# Nanobody mutants against Psb28

The target is the photosystem II reaction center Psb28 protein from Cyanobacteriota.

Target sequence: MTSPSIQFFAGLFEEMSNVSLRREVRTGKLIVVLQFEQLKAISGFNSFTKQSLNSLLLIDEEGEIRVTPSGTKFIFGGDEGDELKRVDCKFVVDPGEGFDRIMRFLHRYADANGMEYAEN

Starting nanobody, numbered sequentially along the chain: QVQLVESGGGLVQPGGSLRLSCAASGFTFSENIMTWVRQAPGKGPEWIATIYFSDYAFYDDSTKGRFTISRDNAKNTLYLQMTSLKPEDTALYYCAKVDEIDLRLRRGTFDYRGPGTQVTVSS

This is the structural model for those sequences.
Amino acid sequence: MTSPSIQFFAGLFEEMSNVSLRREVRTGKLIVVLQFEQLKAISGFNSFTKQSLNSLLLIDEEGEIRVTPSGTKFIFGGDEGDELKRVDCKFVVDPGEGFDRIMRFLHRYADANGMEYAEN
Amino acid sequence: QVQLVESGGGLVQPGGSLRLSCAASGFTFSENIMTWVRQAPGKGPEWIATIYFSDYAFYDDSTKGRFTISRDNAKNTLYLQMTSLKPEDTALYYCAKVDEIDLRLRRGTFDYRGPGTQVTVSS
């Protein structure tokens, strides 16, 4: 069985810290936000790779899901406000089978990684 | 106006079965994620199961294997088939339309509509 994985670069396995999903009111579309407290793609693959955050692979036992992020947000903190705390990667999904496939991946990933869906 | 009306509860012996129904109106049922929640007296709400747009469903561990959530989009109706009922399943059962999904919380925001349907499991 293929363990669930999240990769911006093939072979570089990211650790997702959290995920949120919300429905955009005007369009009815679903917005998925993956949160990475220590995104490896940023640390090791800066501007010279050119592919760091424009394609995302979600891989599990059913195969690969290729998504194009609609936005990336860098969250800073620390005493001087210069410490990167989190990277949020956002993508949009229509209601239907495509979203259900995303949910199957997310639940498998959470189970395989001991990830809690508990209160923050 | 969203309206959800639960039915199908009752008194049942341990090991018994019940099928709950939730009649929905006031929204496009087929385009909404639906969930079942229960609440025992003096306790907070407890999430049971969520059904997504197709046939994918996700269950709380305590009811997995005993409860089955399903939907009939043609009838705008959500179902909960309960088997192997235990006294700890005694609660008021509500269906809810999921307006926000926050998987960090698992429980998210539950929107309770209508009076619910009572399930009582006792010998």

All structures here are computational predictions, and each outcome is calculated from the modelled interface rather than measured.

## CDR2 and the target's helical face

The first mutant carries Y52->Q in CDR2 of the starting nanobody, which serves as the template. Binder Y52 rests against target F99, M103 and H107. The mutant is predicted to bind far worse. It has no reliable pose, but the likely cost is losing a ring that covers these helix residues.

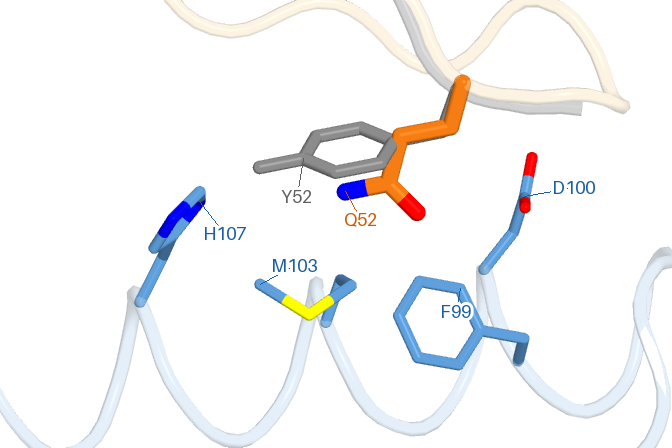
Y52->Q laid onto the template's pose, with the old side chain gray, the new one orange, and target F99, D100, M103 and H107 blue. These views use one predicted model apiece and draw its polar contacts as dashes; the text counts only contacts that most of the models share.

F53->I replaces a ring that sits among target L30, P95, G96 and F99, at a position with a backbone hydrogen bond to target D100. Predicted binding is far worse. The mutant's placement is uncertain; a shorter, branched side chain may fill this hydrophobic patch poorly.

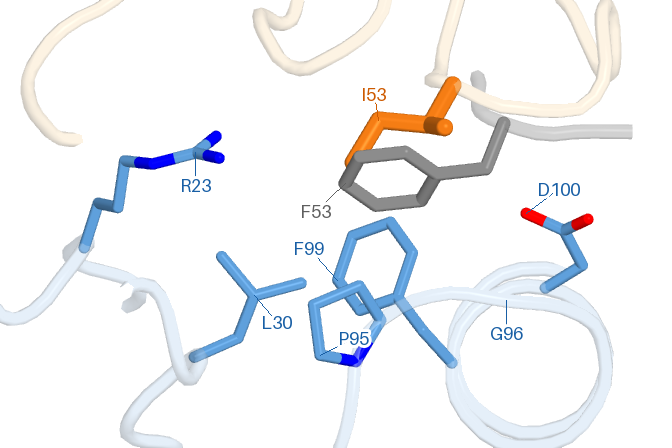
F53->I beside target L30, P95, G96, F99 and D100.

Binder Y56 lies along target D100, M103, R104 and H107. With Y56->M, the nanobody is predicted to bind worse. No dependable pose emerges, though flexible methionine is plausibly a poor substitute for a flat ring against the helix.

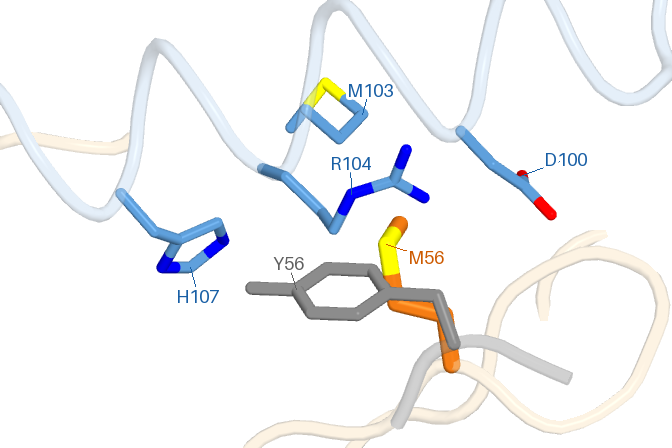
Y56->M with target D100, M103, R104 and H107.

F58->Y adds a hydroxyl to a ring that touches target H107. This mutant is predicted to bind better and becomes the template. Y58 keeps that contact, reaches target D111 and Y117, and hydrogen-bonds to D111, which probably explains the gain. Elsewhere, binder S54 meets target E97, and binder R104 and R106 form salt bridges with target E37 and E116, respectively.

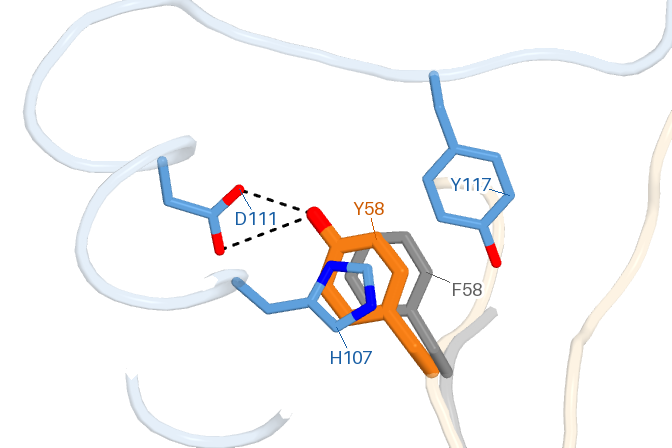
F58->Y with target H107, D111 and Y117.

## CDR3 and the target's C-terminal stretch

R106->K changes the CDR3 residue paired with target E116. Predicted binding is about the same, so the template keeps R106. Lysine preserves the salt bridge and touches target A118, suggesting that either positive side chain can serve here.

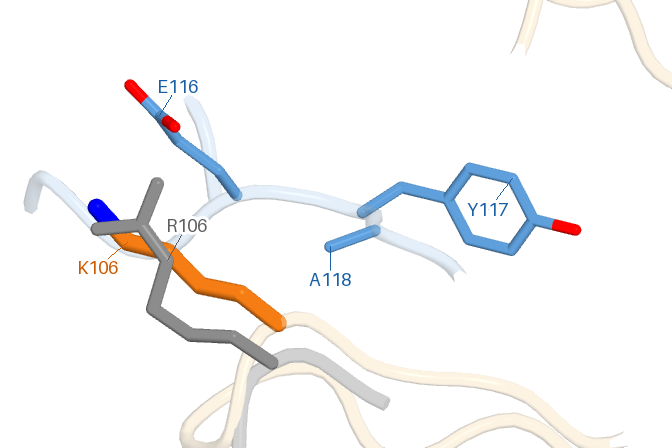
R106->K near target E116, Y117 and A118.

G108->Y puts a large side chain on a glycine whose backbone hydrogen-bonds to that of target A118. The result is predicted to bind better, and the mutation is carried forward. Y108 makes no persistent target contact, binder R106 loses its bridge to target E116, and binder K97 comes near the like-charged target R23. These contacts do not explain the gain.

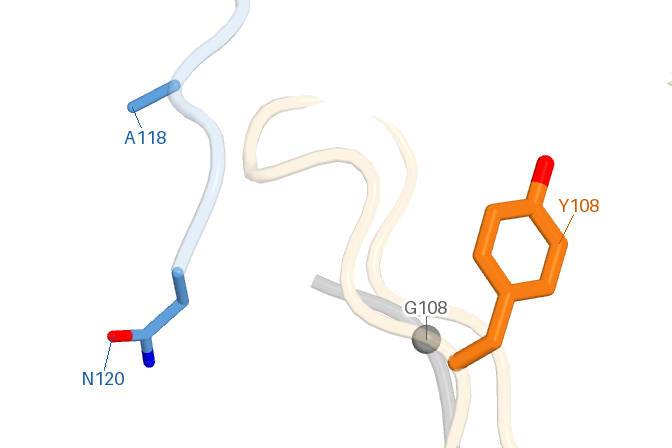
G108->Y near target A118 and N120.

## CDR2 around target F99 and M103

Y56->L puts leucine in place of the ring spanning target D100, M103, R104 and H107. The mutant is predicted to bind far worse. L56 reaches only target D100 and R104, while binder Y52 loses its packing and hydrogen bond with H107, and Y58 its hydrogen bond to D111. Taken with the methionine mutant, this suggests that the ring both covers the helix and steadies its neighbours.

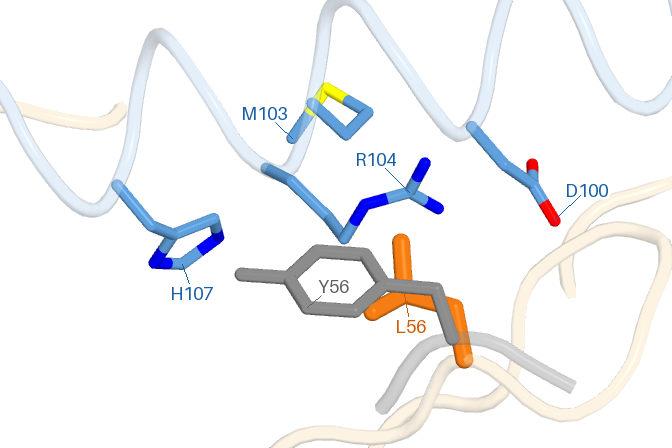
Y56->L with target D100, M103, R104 and H107.

F53->E brings a negative charge to the position facing target L30, P95, G96 and F99. Binding is predicted to be far worse, and the complex cannot be modelled with confidence. Burying a carboxylate in a nonpolar patch beside target D100 is probably costly.

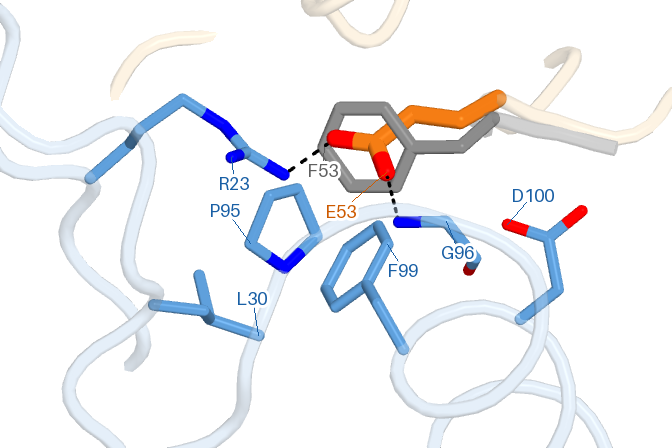
F53->E beside target L30, P95, G96, F99 and D100.

Y52->H alters the residue that contacts target F99, M103 and H107 and, in this template, hydrogen-bonds to H107. This mutant too is predicted to bind far worse. Its pose is uncertain, but the histidine and glutamine results together imply that hydrogen-bonding ability cannot replace tyrosine's size and reach.

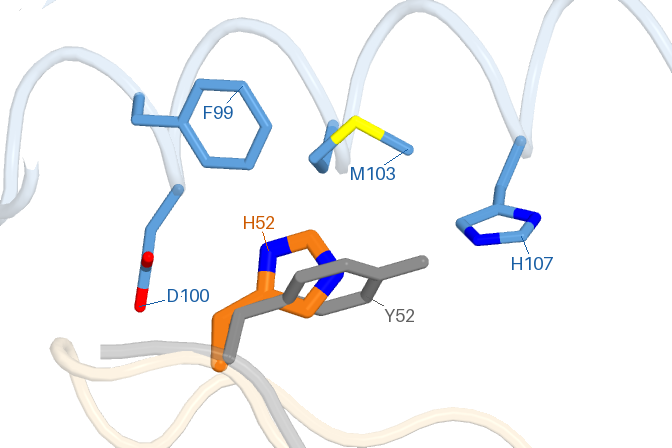
Y52->H laid onto the template's pose, with target F99, D100, M103 and H107.

## CDR3 along the target's strand and nearby loops

Binder L105 leans on target A118. The L105->E mutant is predicted to bind worse. Glutamate only grazes target Y117, so it seems to give up a small hydrophobic contact without finding a partner for its charge.

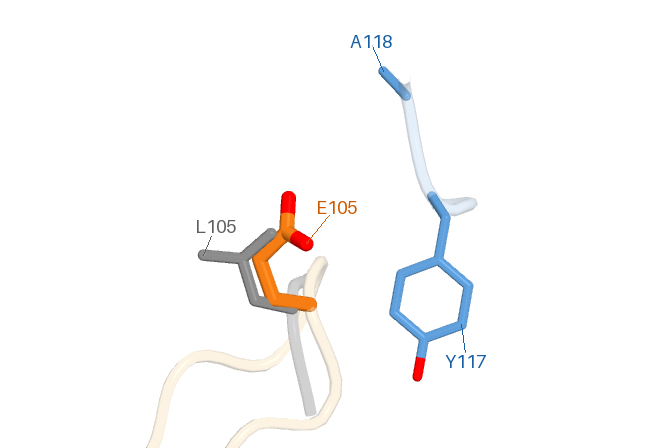
L105->E near target Y117 and A118.

D99->L removes a charge from a residue whose backbone pairs with that of target R23. The prediction is for better binding, and L99 joins the template. The backbone hydrogen bond remains and no new contact appears, leaving the reason for the gain unclear.

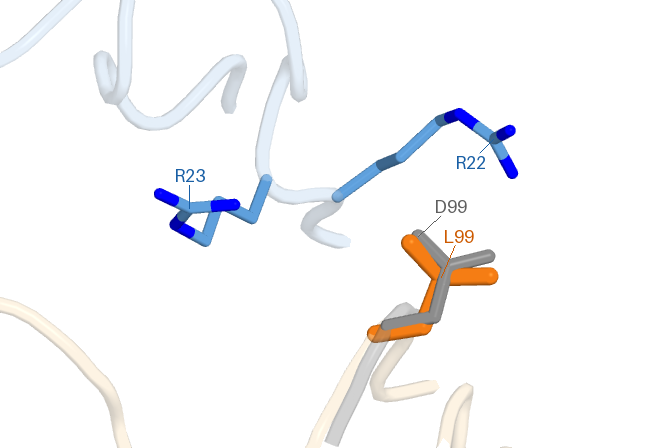
D99->L beside target R22 and R23.

R104->Q changes a binder arginine that touches target N18 and M115, makes a backbone hydrogen bond to N18, and forms a salt bridge with E37. Predicted binding is worse. Glutamine holds on to N18 but loses M115 and E37, so arginine's length and charge probably both contribute.

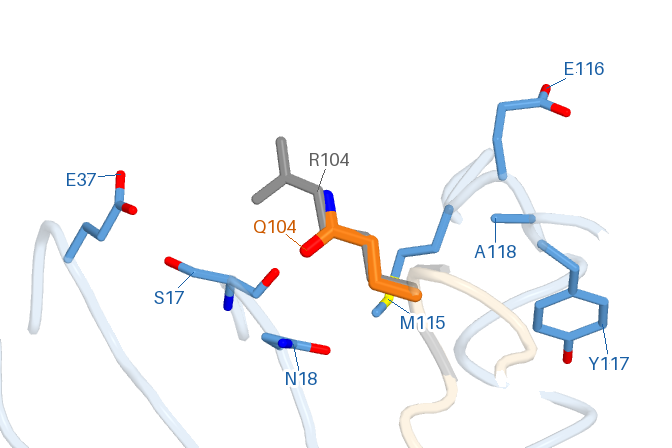
R104->Q with target N18, E37, M115 and their neighbours.

## CDR2 from target P95 to D111

Y58->L exchanges the ring that contacts target H107 and hydrogen-bonds to D111 for an aliphatic side chain. The nanobody is predicted to bind far worse. L58 retains only H107. Around target R23, binder N32 loses its packing and L99 its backbone bond, while K97 moves away and E31 gains a backbone hydrogen bond. Losing both ring and hydroxyl may let the whole binder shift.

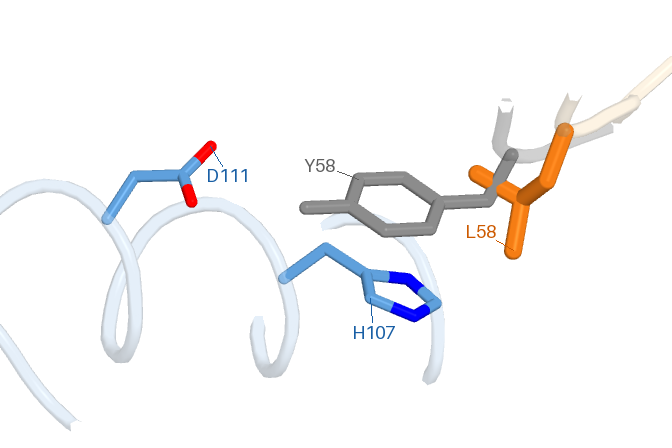
Y58->L with target H107 and D111.

F53->Y adds a hydroxyl to the ring nestled against target L30, P95, G96 and F99. This mutant is predicted to bind worse, although the local contacts persist. Binder R104 loses its bridge to target E37, and binder R107 gains a hydrogen bond to target N120. The cause is not obvious, but the nonpolar patch may accommodate a hydroxyl poorly.

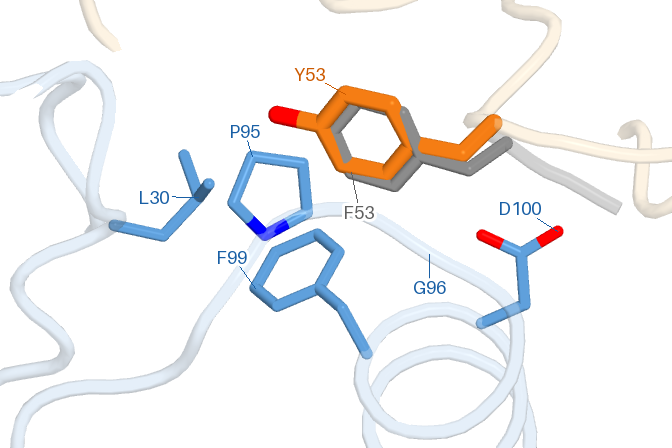
F53->Y beside target L30, P95, G96, F99 and D100.

F53->L offers leucine to the same patch of target L30, P95, G96 and F99. Worse binding is predicted. L53 keeps P95, F99 and the backbone bond to D100, but misses L30 and G96. Binder E31, D55 and Y56 gain backbone hydrogen bonds, while N32 loses its packing against target R23 and binder R104 its salt bridge. Leucine appears to have suitable chemistry but too little reach.

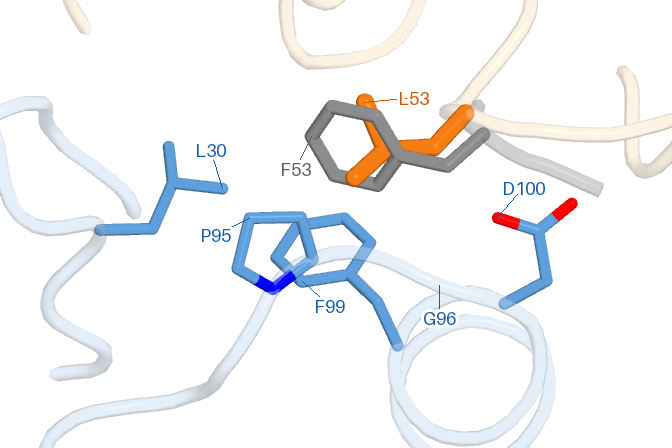
F53->L beside target L30, P95, G96, F99 and D100.

Binder S54 makes a backbone hydrogen bond to target D100. With S54->W, predicted binding is far worse. There is no trustworthy pose to inspect, but tryptophan is probably too bulky where CDR2 runs so close to the helix.

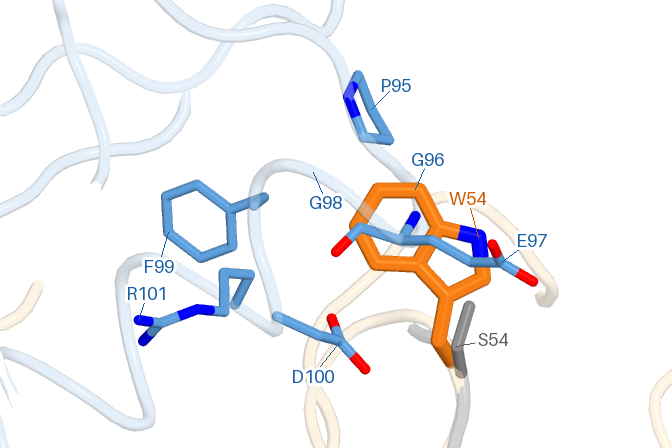
S54->W laid onto the template's pose, with target residues P95 through R101.

Y58->H places a smaller ring at the position touching target H107 and hydrogen-bonding to D111. The mutant is predicted to bind worse. Histidine keeps H107 but loses D111, and binder Y52 no longer packs against H107. The drop is milder than with leucine, suggesting that a ring helps in itself while tyrosine's hydroxyl supplies the reach to D111.

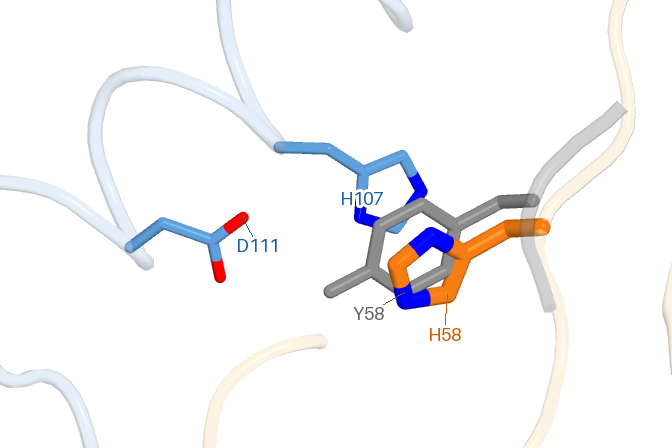
Y58->H with target H107 and D111.

## CDR1 and target R23

N32->Q lengthens a CDR1 side chain that lies against target R23 and hydrogen-bonds to it. Predicted binding is essentially unchanged, and the template retains N32. Glutamine makes the same contacts, so either amide seems to fit.

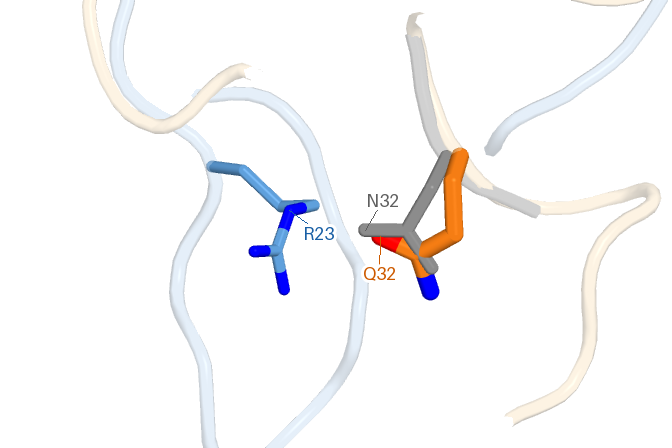
N32->Q beside target R23.

## The whole interface

The best design combines F58->Y, G108->Y and D99->L, and is predicted to bind far better than the starting nanobody, with a confidently modelled interface.

Final sequence: QVQLVESGGGLVQPGGSLRLSCAASGFTFSENIMTWVRQAPGKGPEWIATIYFSDYAYYDDSTKGRFTISRDNAKNTLYLQMTSLKPEDTALYYCAKVLEIDLRLRRYTFDYRGPGTQVTVSS

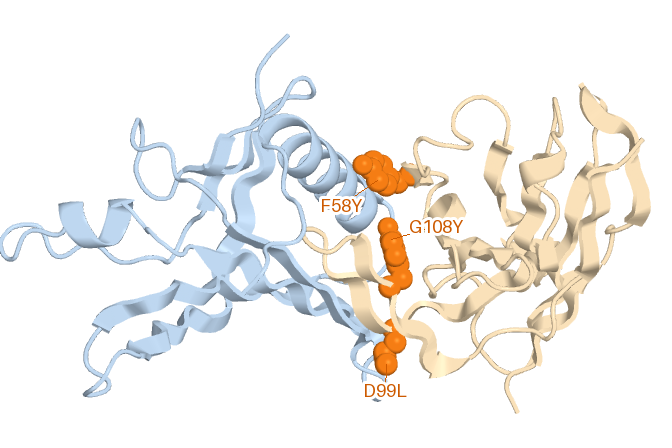
The final complex, with the target pale blue, the binder pale orange, and the side chains that differ from the start as orange spheres.

The predictions favor an aromatic CDR2 against the target's helical face. Binder positions 52 and 56 do best with tyrosines covering target M103 and H107, position 53 with phenylalanine filling the patch around target L30 and F99, and position 58 with a tyrosine that reaches target D111. Small serine is preferred to tryptophan at 54.

In CDR3, the modelled backbones of binder L99, I101 and L103 pair with the target strand at R23, L21 and V19. The predictions favor arginine at binder 104 to reach target E37, and leucine over glutamate at 105. They also favor leucine at 99 and tyrosine at 108, for reasons the contacts do not reveal. Lysine at 106 and glutamine at 32 are tolerated.

The changes to avoid, according to these predictions, are smaller or non-aromatic replacements for the CDR2 rings, polarity at binder 53, bulk at 54, and loss of the long, positive side chain at 104.